# Side-chain replacements in a minibinder against a ketosteroid isomerase-like protein

The binder covers a largely hydrophobic surface formed by several strands of the target, a neighbouring helix and nearby loops. The target is a ketosteroid isomerase-like protein from Hyphomicrobiales, possibly a single domain of it. The 86-residue binder meets it mainly through two helices and a strand.

Target sequence: MKQWFERMGRVFPKLHIDIEQVEVTGWPWNTTVFVKWRANARLLDGQSSYVNRGVHVFKLRWGKVYSIEEYFDSQAAERSLAIQARAGLDEAAAGPIVS

Starting binder: QRHRKMKLRLTIDFGDDSELAAQFLRALSSGDPSVQAMLQPLVAVAHGDRSEESLEKAREAMREILQDHMGFDDDSFKITLSFEED

Here is the predicted structure of the unmutated complex.
Amino acid sequence: MKQWFERMGRVFPKLHIDIEQVEVTGWPWNTTVFVKWRANARLLDGQSSYVNRGVHVFKLRWGKVYSIEEYFDSQAAERSLAIQARAGLDEAAAGPIVS
Amino acid sequence: QRHRKMKLRLTIDFGDDSELAAQFLRALSSGDPSVQAMLQPLVAVAHGDRSEESLEKAREAMREILQDHMGFDDDSFKITLSFEED
């Protein structure tokens, strides 16, 4: 998953991300943090938009992260990459998005 | 009871700076020490007294972490932090 988020700023020149909500649940020895976000960008074809929503789920013990899970619409990301690649953006043609 | 009564809400607006937003999400996904630093103020206030003073302290700590660990400029983002009832 690291590669998608590394590429995102280069693939979408006018990417906007909103961290919509952070929820913290549980106890200090067993904490779960949910980070909900929304992303949008206008694509290079001038007609299409990238729109996505997702959540990162962190699990902590005494403040130390030991688990990270990420959920988002991978099909929306792949469709947008295909549009950007057709417009000639080489970074968009890089390898597939993995979790 | 104490494990579900209120939700901590954080909003970060990066404006038009897509690289900062991507860098923020990259850090969240990496699990490196910067993600530990970013989560600490939020976890501390959620488990603590949940006062407005504690919220403002956590907001300032988060701002300093974004500036120091990720290189964000003072004016490039806006943080809102509050508790909402379930």
């Amino acid at each position: 998953m690291k590669q998608w988020f590394e590429r995102m700023g280069r693939v979408f020149p006018k990417l906007h991300i909103d961290i919509e909500q952070v929820e913290v649940t549980g106890w200090p020895w067993n904490t779960t943090v949910f980070v909900k976000w929304r992303a949008n960008a206008r694509l290079l074809d001038g007609q299409s938009s990238y729109v996505n929503r997702g959540v990162h789920v962190f699990k902590l013990r005494w403040g130390k992260v030991y688990s990270i899970e990420e959920y988002f619409d991978s099909q929306a990301a792949e469709r947008s990459l295909a549009i950007q690649a057709r417009a000639g953006l080489d970074e968009a043609a890089a390898g597939p998005i993995v979790s | 009871q104490r494990h579900r009564k209120m939700k901590l809400r954080l909003t970060i607006d990066f404006g038009d700076d897509s690289e900062l937003a991507a860098q923020f999400l990259r850090a969240l996904s990496s699990g490196d020490p910067s993600v530990q630093a970013m989560l600490q103020p939020l976890v501390a206030v959620a488990h603590g007294d949940r006062s407005e003073e504690s919220l403002e302290k956590a907001r300032e700590a988060m701002r300093e972490i974004l500036q120091d660990h990720m290189g964000f400029d003072d004016d490039s983002f806006k943080i809102t932090l509050s508790f909402e009832e379930d």

All structures and effects come from computation, and none is measured experimentally. Each candidate is built from and compared with the parent, the best design up to that point.

## R2H

R2H has a neutral predicted effect, and the parent stays. In the binder's N-terminal loop, R2 lies against target W27, whereas histidine finds no lasting partner. That contact appears dispensable.

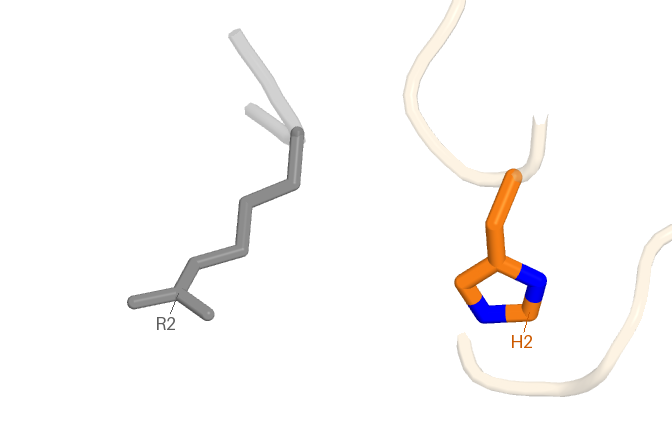
R2H, with no target residue near enough to draw; close-ups show the old side chain gray, the new one orange and target residues blue. Here and below, any dashes link polar atoms that lie close in one sampled model; the text goes by what most predictions agree on, which may be fewer bonds.

## L28M

L28M is expected to make no difference and is not kept. In the binder's first helix, methionine rests on target H56 and F58 just as leucine does, suggesting that either hydrophobic side chain suits this patch.

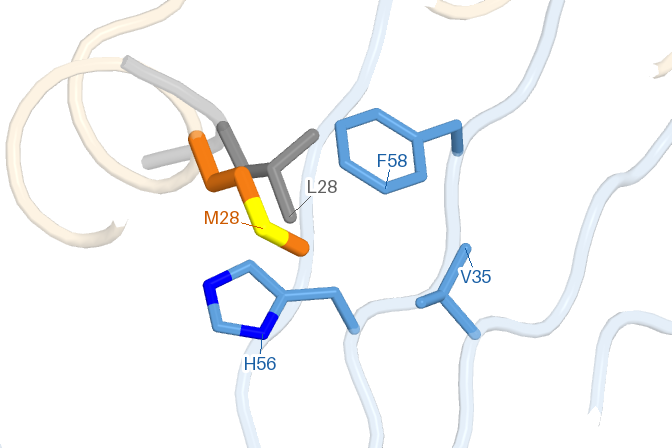
L28M with target V35, H56 and F58.

## R2I, A21I and Q36W

Together, R2I, A21I and Q36W are expected to hurt and are dropped. In the parent, binder R2 touches target W27, A21 in the first helix meets target I17, and Q36 in the second helix contacts target K64 and hydrogen-bonds to the V65 backbone. The candidate cannot be placed reliably, so the responsible replacement is unknown.

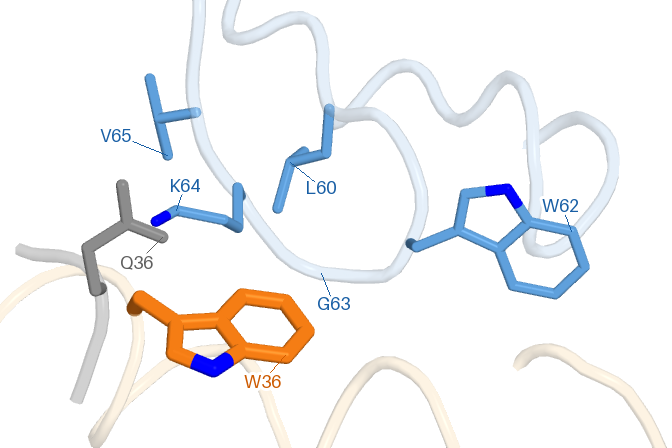
Q36W, overlaid on the parent's pose, with target L60, W62, G63, K64 and V65.

## R4F

R4F gives a predicted gain and becomes the parent. Binder R4, in the N-terminal loop, has no stable contact, while phenylalanine lies against target G26 and pairs with it backbone to backbone. Nearby, binder M6 pairs with the target V24 backbone, and binder K5 touches target T25 and forms a salt bridge with E23. The ring may settle this segment along the target's strand edge.

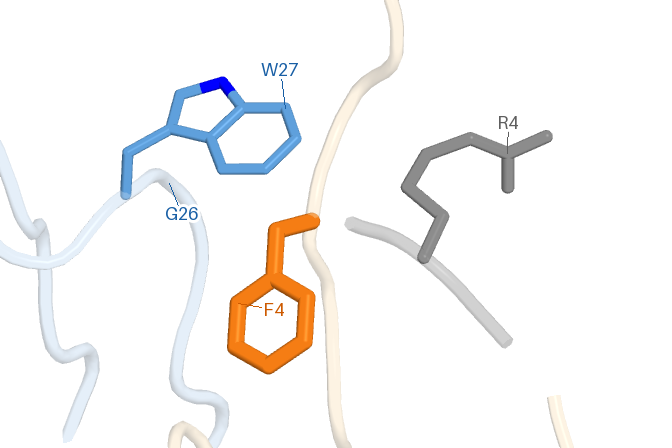
R4F with target G26 and W27.

## A21D, R26A and Q36E

The predicted effect of A21D, R26A and Q36E is positive, and all three are carried forward. Binder D21 keeps alanine's contact with target I17 and adds a hydrogen bond to H16. In the first helix, A26 retains arginine's contacts with target F5 and E6 and also meets K2.

Binder Q36 rests on target V65 in this parent, while E36 also bonds to its backbone and forms a salt bridge with target K64. Better charge matching is a plausible cause, but no replacement is tested alone.

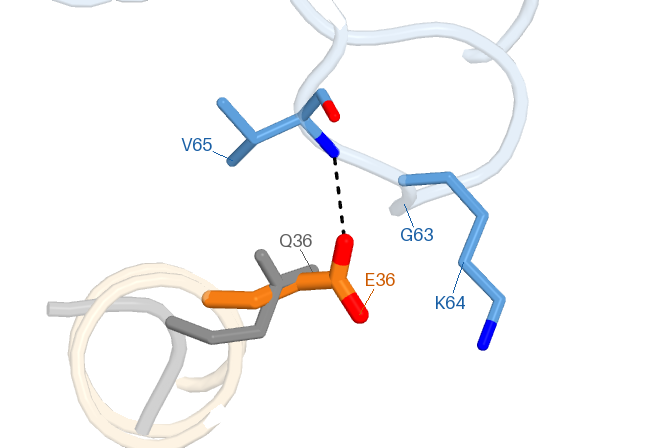
Q36E with target G63, K64 and V65.

## L25Q

L25Q brings a large predicted loss and is discarded. From the first helix, binder L25 sits among target F5, I17, W37 and H56. With glutamine, no dependable complex emerges, probably because a polar amide is costly to bury in this mostly nonpolar pocket.

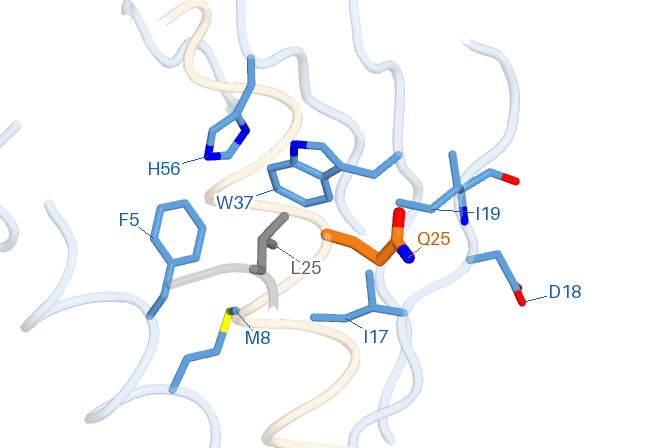
L25Q, overlaid on the parent's pose, with target F5, M8, I17, D18, I19, W37 and H56.

## L42V

L42V is expected to hurt, so leucine stays. Both residues touch target V22 from the binder's second helix. With valine, however, binder F4 loses its backbone pairing with target G26 and its contact with W27, and binder K5 leaves target T25, although binder K7 gains a salt bridge to target E23. The shorter, β-branched residue may support the binder's local structure less well.

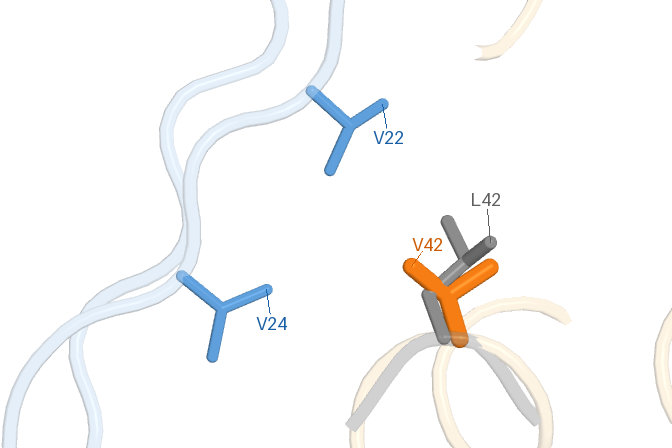
L42V with target V22 and V24.

## L42Y

For L42Y the predicted effect is strongly negative, and the parent is retained. Leucine fits against target V22, but the tyrosine candidate has no well-defined position on the target. Taken with valine, this suggests a site sensitive to side-chain shape.

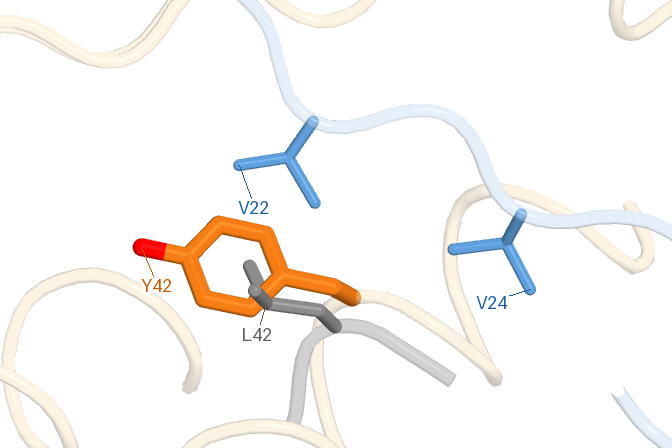
L42Y with target V22 and V24.

## S29I

S29I yields a predicted loss and is set aside. In the first helix, binder S29 touches target M1 and hydrogen-bonds to H56 and E70. Isoleucine leans on target F5 and F72 instead, and neighbouring contacts shift. The new hydrophobic packing apparently fails to compensate for the missing hydroxyl bonds.

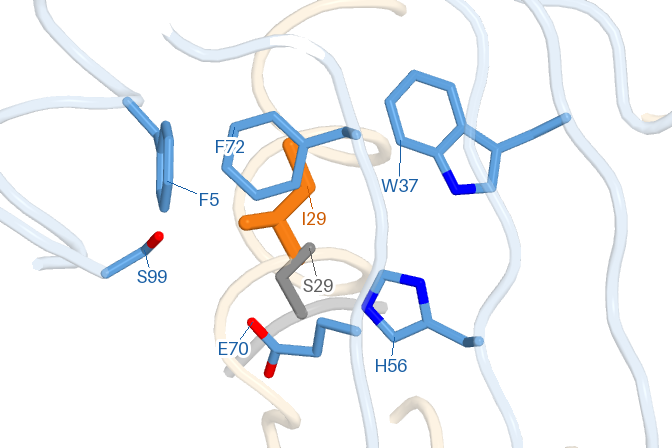
S29I with target F5, W37, H56, E70, F72 and S99.

## L25Y and E84D

L25Y with E84D produces no predicted change, and neither is kept. Binder Y25 preserves leucine's contacts with target F5, I17 and W37, but not H56. In the binder's C-terminal loop, D84 hydrogen-bonds to target Q21, which E84 only grazes. The pocket seems to accept a ring, though opposing effects could cancel.

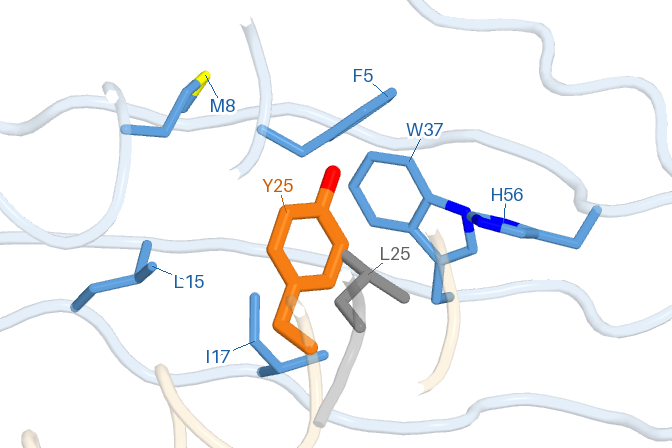
L25Y with target F5, M8, L15, I17, W37 and H56.

## R9A

R9A is expected neither to help nor to hurt, and the parent stands. On the binder's first strand, R9 hydrogen-bonds to the target E20 backbone, while alanine makes no persistent contact. This bond seems to contribute little.

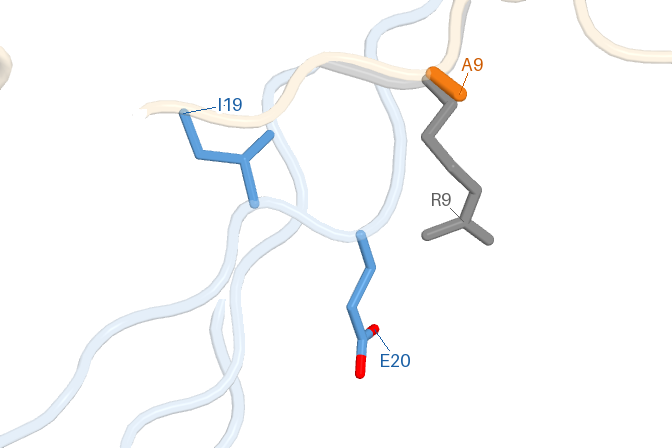
R9A with target I19 and E20.

## L8Y

L8Y is expected to help and is adopted. On the binder's first strand, both residues pair with the backbone of target V22, but tyrosine also packs against that valine. The larger ring probably reinforces the strand pairing by covering nonpolar surface.

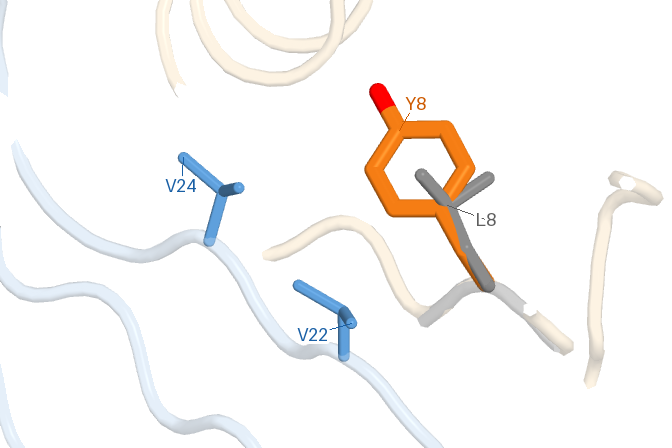
L8Y with target V22 and V24.

## L25F and H47M

L25F and H47M deliver a predicted gain and form the next parent. Binder F25 keeps target F5, I17 and W37 and exchanges H56 for I19, consistent with a pocket that suits nonpolar bulk. In the second helix, M47 retains target P28 but gives up histidine's contact with T31 and hydrogen bond to the G26 backbone.

Elsewhere, binder H3 and F4 gain contacts along target V24 to G26, while binder D21 loses a bond to the target I17 backbone and binder L42 draws away from target V22. The two replacements' contributions cannot be separated.

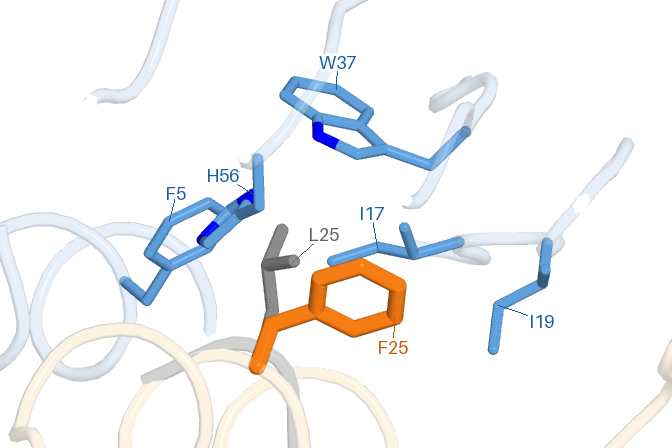
L25F with target F5, I17, I19, W37 and H56.

## K5S

The predicted effect of K5S is negligible, so lysine remains. Binder K5 lies against target T25 from the first strand, whereas serine only skims E23, V24 and T25. A long side chain appears unnecessary here.

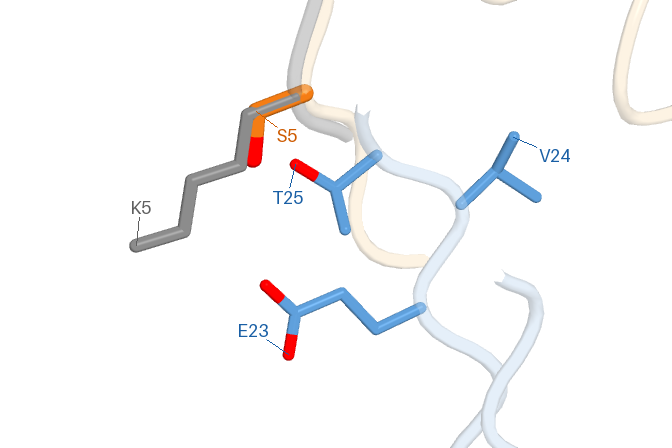
K5S with target E23, V24 and T25.

## L42P

L42P is expected to hurt severely and is not adopted. Binder L42 now only brushes target V22 and V24, yet proline leaves the binding arrangement uncertain. Lacking a backbone NH, proline probably disrupts the second helix. All three replacements here fit a structural role for leucine.

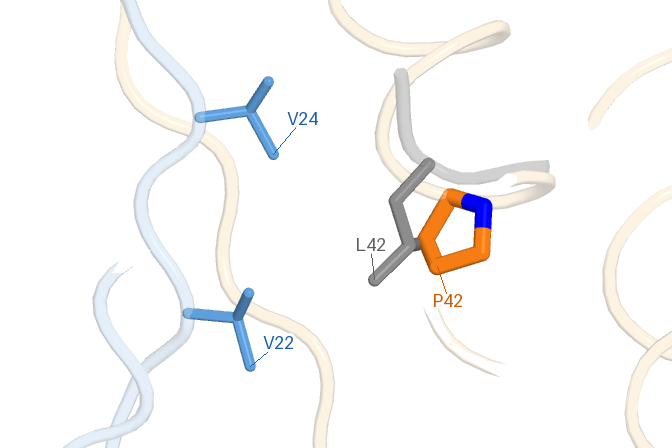
L42P, overlaid on the parent's pose, with target V22 and V24.

## L10S and S29Y

Combining L10S and S29Y causes a large predicted loss, and both are dropped. In the parent, L10 on the first strand covers target I19 and V22, and binder S29 bonds to target H56 and E70. No credible pose is found for the candidate. Lost hydrophobic packing at binder position 10, crowding at 29, or both could be responsible.

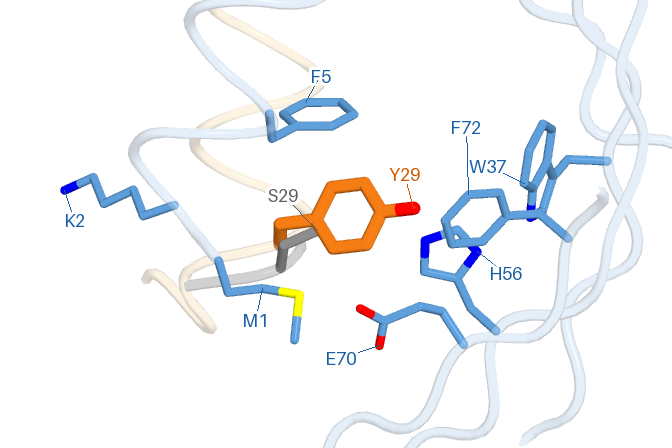
S29Y with target M1, K2, F5, W37, H56, E70 and F72.

## D49P and E84A

D49P and E84A leave the prediction about level and are not carried forward. At binder loop position 49, neither residue engages the target consistently. Alanine removes the contact and hydrogen bond that binder E84 makes with target Q21 in this parent, suggesting that they are optional.

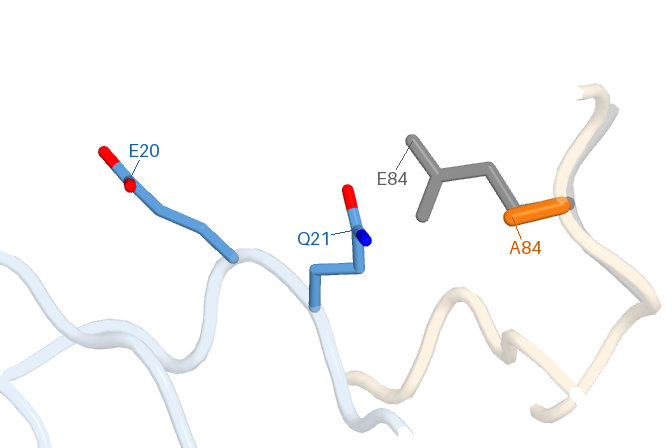
E84A with target E20 and Q21.

## The resulting design

The best design is the L25F and H47M candidate, which also carries R4F, L8Y, A21D, R26A and Q36E. It shows a large predicted gain over the start, and its interface is modelled with confidence.

Final binder: QRHFKMKYRLTIDFGDDSELDAQFFAALSSGDPSVEAMLQPLVAVAMGDRSEESLEKAREAMREILQDHMGFDDDSFKITLSFEED

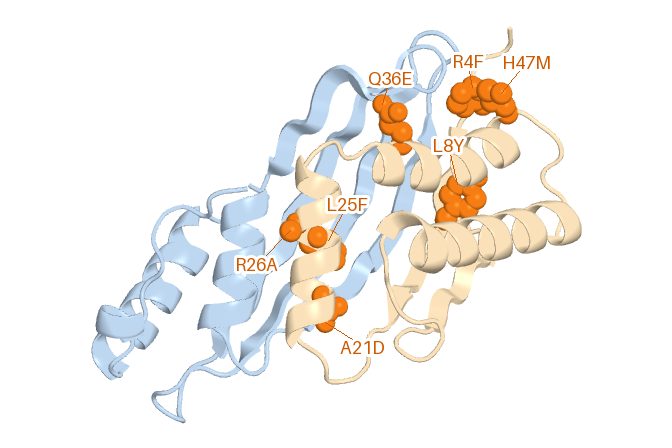
The final complex, with the target pale blue, the binder pale orange and side chains that differ from the start as orange spheres.

## What the predictions favor against this target

The predictions favor backbone pairing along the target's edge from V22 to G26, reinforced by aromatic binder residues F4 and Y8. Binder position 25 needs hydrophobic bulk for the pocket lined by target F5, I17, I19 and W37. Phenylalanine is in the best design, although it is tested only alongside H47M. Binder L10 covers target I19 and V22, while binder L28, V35 and L39 cover target F58.

Polar residues are favored where they have partners. Binder S29 bonds to target H56 and E70, and binder E36 pairs with target K64, though its benefit is seen only together with A21D and R26A. Binder positions 2, 5, 9, 49 and 84 appear tolerant of the replacements tried.

The predictions argue against glutamine at binder position 25, a bulky residue in place of the hydroxyl-bearing S29, and exchanging L42 for valine, tyrosine or proline, even though that leucine makes little direct contact with the target.